The target is epoxyqueuosine reductase QueH, from unclassified Actinomycetota.

Target sequence: MGTLSNNKVKALKKKMLLHTCCANCVLYPVSILSPDYDITLFFYNPNIQPEYEYQKRLESVKSAASSLNISLIVPDYHPEEFNILASPFKDEPEGGKRCGICFELRLSETAKYAAKNNFDIFGTTLTVSPHKNSQIINNAGRQISGKYHIDFYIADFKKQDGFKKTMQLSGKMGIYRQNYCGCIYSIRDRILPG

Starting minibinder: QNLSYSEVRKLLSKLGKEFVEGKEVKVNYDGTLTLGDPDDPDAEKVDLKEYLKEKYQKKYNLTDDDVDRFFDFVMSHYLGRI

Modelled complex:
């Protein structure tokens, strides 16, 4: 198949900057979004510690991005940005105030980058996780959208068996199996299922 | 009964622990549960979500959404957390 140089003009897809925290949570949302959007992944996750775990997750995301032939942007790793914000809430349970602050930090940086770099819309794969409250994430995204004047894609990617589909794809591709959200404070609260 | 999101999470964590500690089971990537010896090719496989519905939904007054969360929590324990 050649280029789209015939007498049809291919509609330009909107450019989406898609925040992701891991390779596991990329595959399914990208399959939903790629028909409508030109996707670039944004791996900004200062919450993931220690650095060895951050690098393992980053390498998995690089591999997934390469397999999907999509662009990946990786800001510098500065876990102190998270630590300063999170430490007053170290005793909060997973899913509480600390997680809300964490979502806000990551989505704000995604929106900021998107607004500065000619993206039309930003989104996140965070709602794939059964451990993350999609209402909190989407409310944060909506407020951040207004602040930086860039559209936010509202979604709950765990719906319609999205987490099951995610796990099926992860197993098929042999993606690195994670056992905590990446935040060191969440390890203390890890009980099945968390 | 109208439990908050946080109260449902606490309940599901308790039920998830009981599920894991009380069973030798295999949770499969296709969303099925293998009962008994996982090395037996004839071992019974059941749909995990239907199994959780039958065992827990009425007993603990779970909504359909609560069951979906429970299914995902069990899957996450055995297959990987994100």
């Amino acid at each position: 198949m050649g280029t789209l140089s015939n007498n049809k003009v291919k509609a330009l897809k909107k450019k989406m900057l898609l925040h992701t925290c891991c390779a596991n949570c990329v595959l399914y949302p990208v399959s939903i979004l790629s028909p409508d959007y030109d996707i670039t992944l944004f791996f900004y996750n200062p919450n993931i510690q220690p650095e060895y775990e951050y690098q393992k997750r980053l390498e998995s995301v690089k591999s997934a991005a390469s397999s999907l032939n999509i662009s990946l942007i990786v800001p510098d790793y500065h876990p102190e940005e998270f630590n300063i914000l999170a430490s007053p809430f170290k005793d909060e349970p997973e899913g509480g105030k600390r997680c809300g602050i964490c979502f806000e930090l990551r989505l704000s940086e995604t929106a900021k980058y998107a607004a500065k770099n000619n993206f039309d819309i930003f989104g996140t794969t965070l709602t794939v996780s059964p451990h993350k409250n999609s209402q909190i994430i989407n409310n944060a995204g909506r407020q951040i959208s207004g602040k930086y004047h860039i559209d936010f894609y509202i979604a709950d990617f765990k719906k319609q068996d999205g987490f099951k589909k995610t796990m099926q794809l992860s197993g098929k591709m042999g993606i690195y199996r994670q056992n905590y959200c990446g935040c060191i404070y969440s390890i203390r609260d890890r009980i099945l299922p968390g | 009964q109208n439990l908050s999101y946080s109260e449902v999470r606490k309940l599901l964590s308790k039920l998830g622990k009981e599920f894991v500690e009380g069973k030798e089971v295999k949770v499969n990537y296709d969303g099925t549960l293998t009962l008994g010896d996982p090395d037996d090719p004839d071992a019974e496989k059941v749909d995990l979500k239907e199994y959780l519905k039958e065992k827990y939904q009425k007993k603990y007054n779970l909504t359909d959404d609560d069951v979906d969360r429970f299914f995902d929590f069990v899957m996450s324990h055995y297959l990987g957390r994100i």

Every structure and binding outcome described here is a computational prediction, not a measurement.

What happens when the starting design, our first baseline, takes p.Phe73Trp and p.Tyr78Asp? Predicted affinity falls sharply. In the binder's third helix, Phe73 rests against the target's Pro130 and His131, and Tyr78 makes a backbone hydrogen bond with target Arg177. The mutant has no reliable pose, so the effects of a larger ring and a new charge cannot be separated.

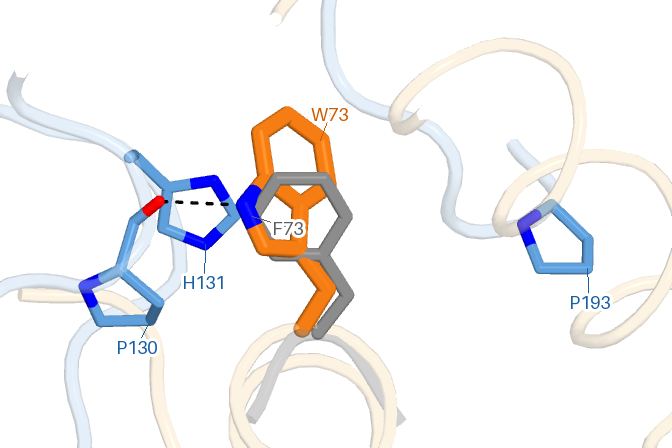
The p.Phe73Trp mutation near Pro130, His131 and Pro193, with the old side chain gray, the new one orange and target residues blue. The close-ups each come from a single predicted structure, whose polar contacts are dashed; some don't hold up in repeat predictions, and the text doesn't count them.

How do p.Lys17Glu, p.Asp30Phe and p.Leu79Met fare together? They are predicted to bind far worse, with no dependable placement. All three original residues only graze the target: Lys17 at Leu192, Asp30 at Lys164 and Gln168, and Leu79 at Met167 and Arg177. Such light contacts do not explain the drop.

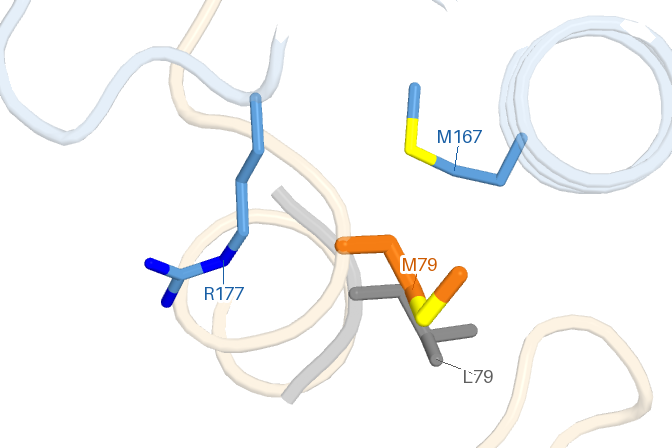
The p.Leu79Met mutation beside the target's Met167 and Arg177.

What does p.Asp72Phe do alone? It is predicted to diminish binding greatly. Asp72, in the third helix, lies against the target's Pro130 and Phe163. A hydrophobic ring might seem to suit those neighbors, yet the mutant finds no convincing pose, perhaps because there is too little room.

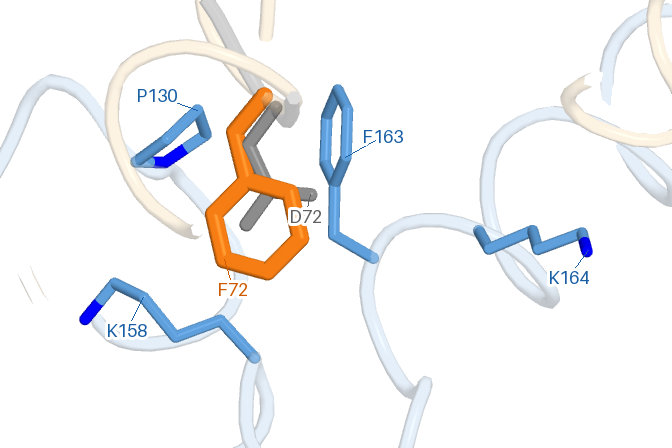
The p.Asp72Phe mutation among target residues Pro130, Lys158, Phe163 and Lys164.

What about tyrosines in the same helix, p.Phe71Tyr and p.His77Tyr? This mutant underperforms badly in silico. Binder Phe71 leans on target Lys164, while binder His77 touches target Leu192 and makes a backbone hydrogen bond with Arg177. The added hydroxyl or the larger ring could be responsible, but the complex is too uncertain to tell.

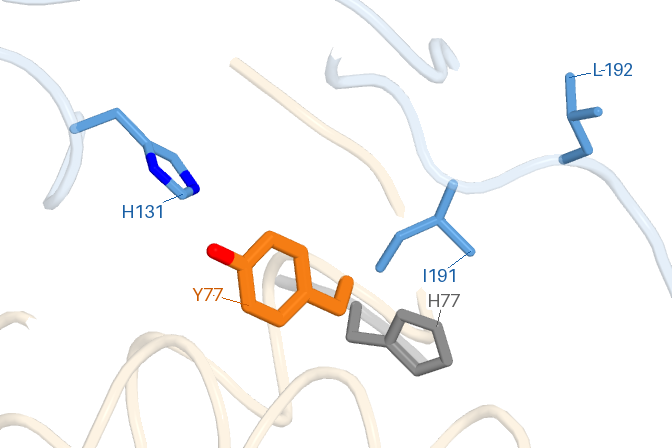
The p.His77Tyr mutation near the target's His131, Ile191 and Leu192.

How does p.Lys17Leu combine with p.Asp72Tyr? The pair is predicted to be strongly deleterious, leaving no trustworthy pose. Lys17, in the first helix, only skims target Leu192. Tyrosine at 72 may crowd the target's Pro130 and Phe163, as suspected for phenylalanine, though it is not tested alone.

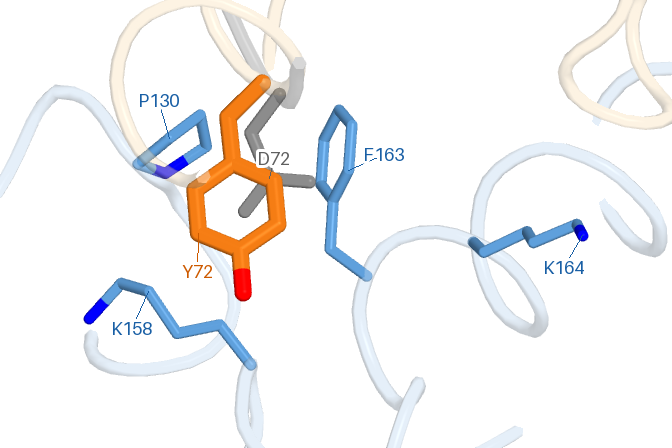
The p.Asp72Tyr mutation with target residues Pro130, Lys158, Phe163 and Lys164.

And the trio p.Asp72Gly, p.Met75Val and p.Ile82Met? Predicted affinity falls, and the binder shifts position. Lacking a side chain, Gly72 hardly reaches the target's Pro130 and Phe163. The shorter Val75 keeps methionine's contacts with target Phe163 and Met167 but loses Lys164.

At the binder's tip, Ile82 nestles among the target's Cys22, Asn24, Cys25, Val128, Ser129 and Phe163, making backbone hydrogen bonds with Ser129 and Lys132. Met82 keeps Asn24 and Phe163 but moves toward Thr166, Met167 and Arg177, hydrogen bonding with Gln178 instead. New contacts, including a salt bridge from binder Asp47 to target Lys164, apparently do not compensate.

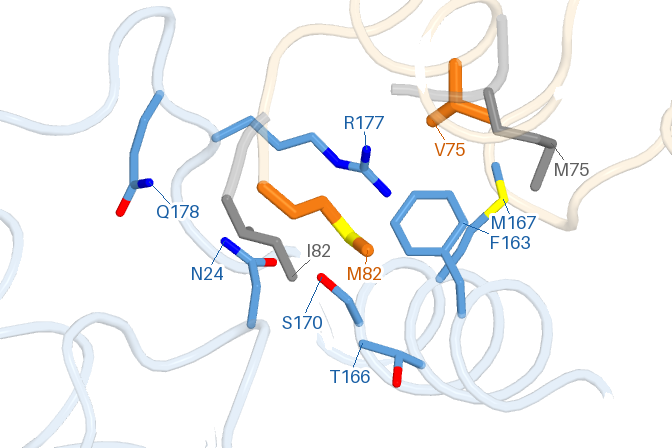
The p.Ile82Met and p.Met75Val mutations amid the target's Asn24, Phe163, Thr166, Met167, Arg177 and Gln178.

What comes of p.Asp72Glu with p.Tyr78Leu? The mutant is predicted to bind much worse, and its placement is unresolved. Glutamate keeps the charge beside the target's Pro130 and Phe163 but adds length, which again could mean crowding. Removing the ring of binder Tyr78, whose contact with target Arg177 is a backbone hydrogen bond, might matter too.

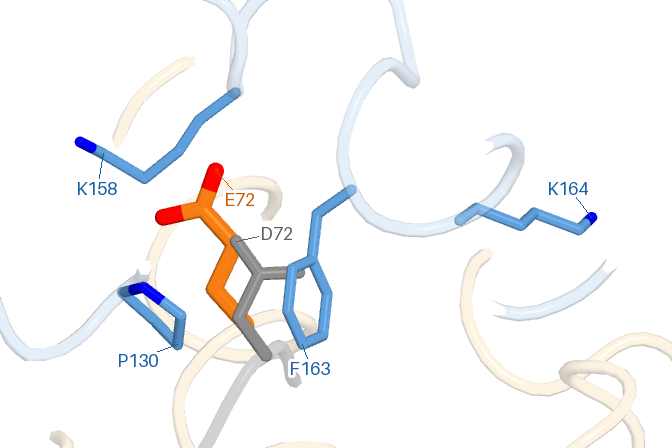
The p.Asp72Glu mutation alongside the target's Pro130, Lys158, Phe163 and Lys164.

Where do p.Tyr5His and p.Leu79Tyr lead? Predicted affinity falls steeply. Tyr5, in the binder's first helix, sits against target Asn133, and binder Leu79 brushes target Met167 and Arg177. One side chain shrinks and the other grows, and without a credible pose neither can be singled out.

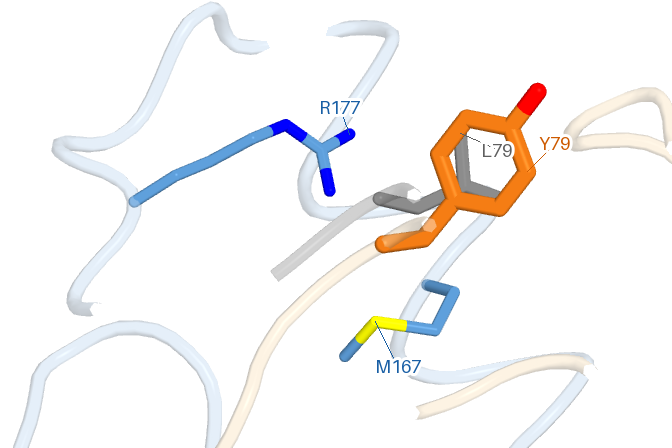
The p.Leu79Tyr mutation next to target residues Met167 and Arg177.

What is the effect of p.Lys49Arg and p.Arg69Tyr? They are predicted to boost binding, and this mutant becomes the baseline. In the second helix, Arg49 preserves lysine's salt bridge with target Asp161. In the third, Arg69 had no stable partner, whereas Tyr69 lies against target Pro130. Aromatic rings pair well with proline, which may help, although neither mutation is isolated.

Elsewhere, binder Tyr5 leaves target Asn133 to pack and hydrogen bond with His131, and binder Arg9 bonds to the backbone of target Asp189. The binder's Phe73 loses target Pro130, and its His77 loses the bond with target Arg177.

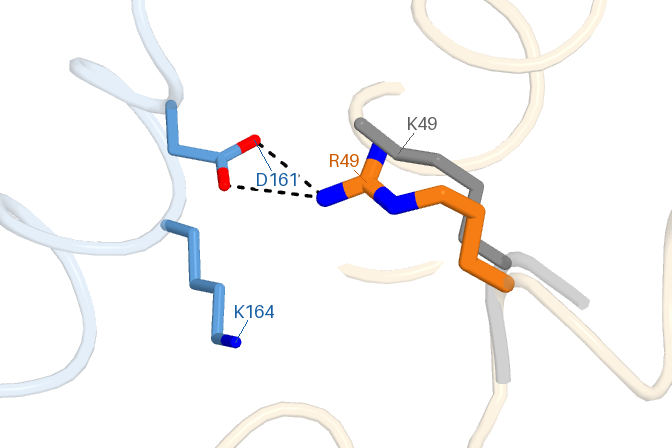
The p.Lys49Arg mutation with the target's Asp161 and Lys164.

How does this baseline respond to p.Phe71Ile and p.Leu79Met? It is predicted to bind far worse, with no settled pose. Isoleucine replaces the flat ring against target Lys164 with a branched side chain less suited to helices. Binder Leu79 now makes a backbone hydrogen bond with target Arg177, and methionine might disturb its positioning.

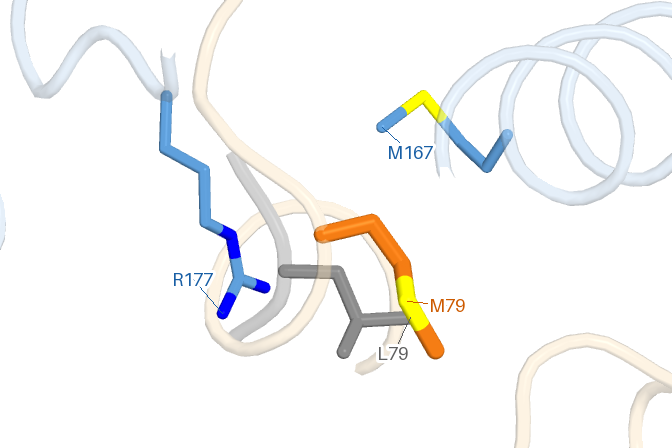
The p.Leu79Met mutation near Met167 and Arg177 of the target.

What if p.Asp72Arg accompanies p.Arg81Met and p.Ile82Met? The combination is predicted to be highly deleterious, and no clear complex emerges. Arginine brings bulk and the opposite charge beside the target's Pro130 and Phe163. Met81 cannot reproduce the salt bridge from binder Arg81 to target Glu94, and Met82 replaces the branched residue at the tip. Any of these could contribute.

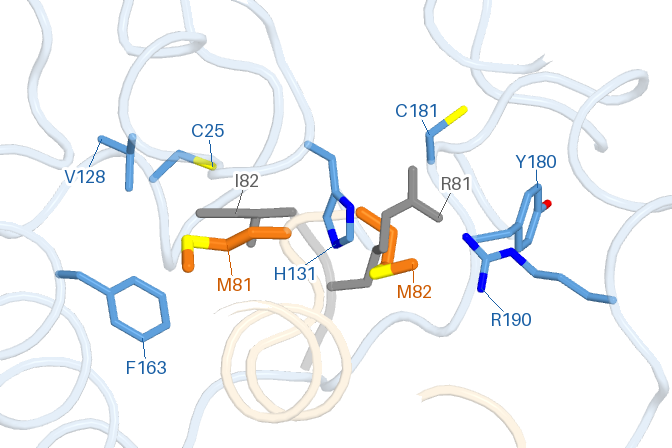
The p.Ile82Met and p.Arg81Met mutations among the target's Cys25, Val128, His131, Phe163, Tyr180 and Cys181.

What does p.Tyr29Asp do by itself? Predicted affinity falls dramatically. Tyr29 reaches from a binder loop to cover the target's Met167 and Gly171. The mutant has no secure pose, plausibly because a short, charged side chain is a poor match for this nonpolar patch.

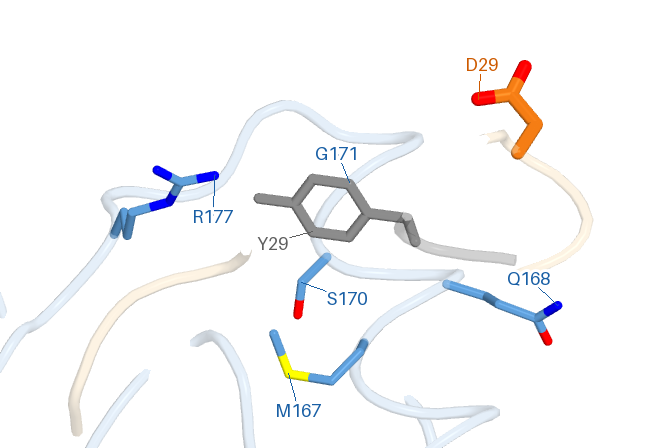
The p.Tyr29Asp mutant laid onto the baseline's pose, near the target's Met167, Gln168, Gly171 and Arg177.

And p.Arg81His alone? It outperforms the baseline in silico and replaces it. In the terminal loop, histidine trades the salt bridge with target Glu94 for a hydrogen bond. It keeps arginine's packing with the target's His131, Asn179 and Tyr180 and the backbone bonds with Gln178, and adds Cys181. The compact polar ring may fit more snugly, even though binder Ile82 loses touch with target Cys25, Val128 and Ser129 as packing partners.

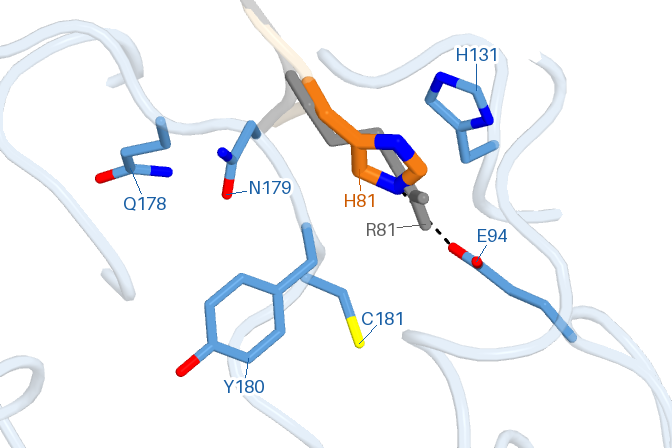
The p.Arg81His mutation surrounded by the target's Glu94, His131, Gln178, Asn179, Tyr180 and Cys181.

How do p.Arg9Pro, p.Asp30Phe and p.Ser76Asp play out? They are predicted to diminish binding severely, leaving the pose undetermined. Proline could disrupt the first helix and cannot supply Arg9's hydrogen bond to the backbone of target Asp189. Aspartate puts a charge where Ser76 bonds with target His131 and touches Phe163. Binder Asp30 is only marginally in contact, though its effect is not isolated.

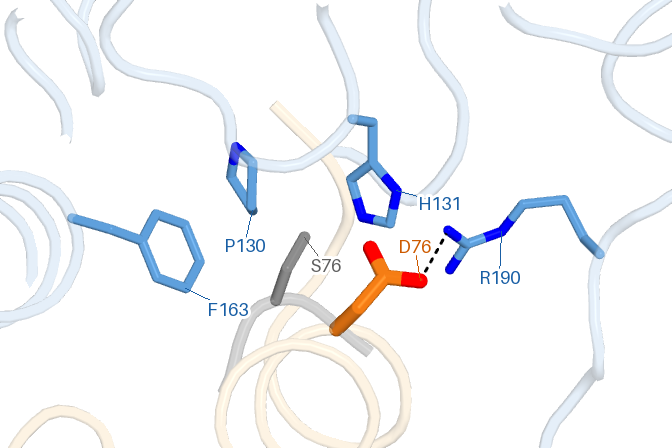
The p.Ser76Asp mutation near the target's Pro130, His131, Phe163 and Arg190.

What about p.Asp30Asn, p.Phe73Met and p.Ile82Leu? Predicted affinity rises, and all three join the baseline. Asn30, like aspartate, just grazes the target's Lys164 and Gln168. Flexible Met73 keeps target His131 and regains Pro130. Leu82 exchanges target Cys22 for Cys25 while retaining Asn24, Phe163 and the backbone bonds with Ser129 and Lys132. Better nonpolar fit may explain the gain, but no single mutation can be credited.

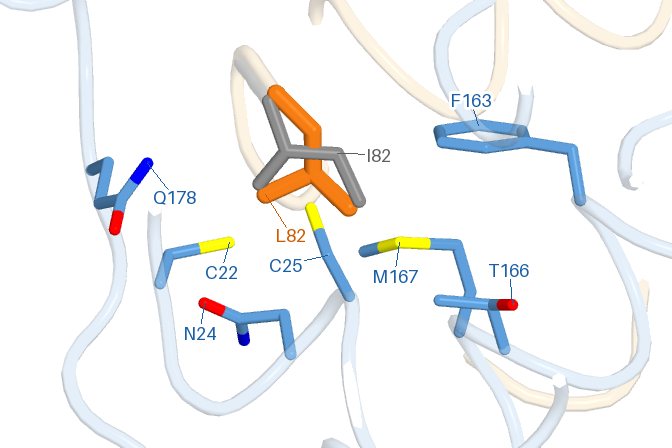
The p.Ile82Leu mutation among the target's Cys22, Asn24, Cys25, Phe163, Thr166 and Met167.

That mutant is the best design overall, carrying p.Asp30Asn, p.Lys49Arg, p.Arg69Tyr, p.Phe73Met, p.Arg81His and p.Ile82Leu. It has a confidently modelled interface and is predicted to bind far better than the start.

Final sequence: QNLSYSEVRKLLSKLGKEFVEGKEVKVNYNGTLTLGDPDDPDAEKVDLREYLKEKYQKKYNLTDDDVDYFFDMVMSHYLGHL

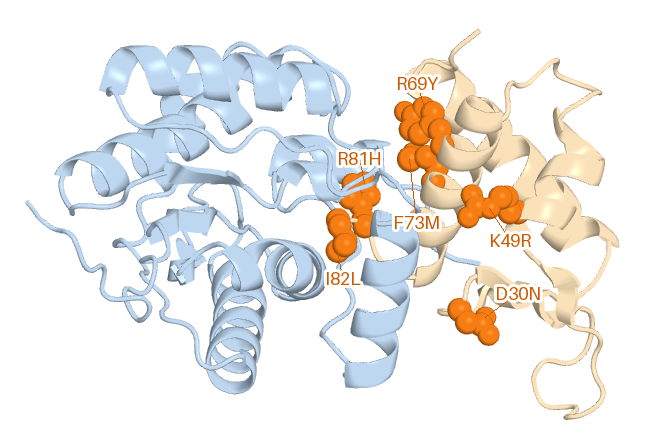
The final complex, with the target pale blue, the binder pale orange and side chains that differ from the start as orange spheres.

For this target, the predictions favor an interface carried by the binder's third helix and terminal loop. Tyr69, Phe71, Met73 and Met75 supply aromatic or flexible nonpolar surfaces for the target's Pro130, His131, Phe163, Lys164 and Met167, with small polar residues at binder positions 72 and 76. At the tip, the preference is for histidine at 81, by target Glu94, and a branched hydrophobic residue at 82. Around this core, binder Tyr29 covers target Met167 and Gly171, a positive residue at 49 meets target Asp161, and binder Tyr5 and Arg9 hydrogen bond with target His131 and Asp189.

The clearest things to avoid are phenylalanine at binder position 72 and aspartate at 29. Other replacements of Asp72, changes to Phe71, Tyr78 or Leu79, and methionine at 82 also accompany weaker predicted binding, but only in combinations, so those warnings are less certain.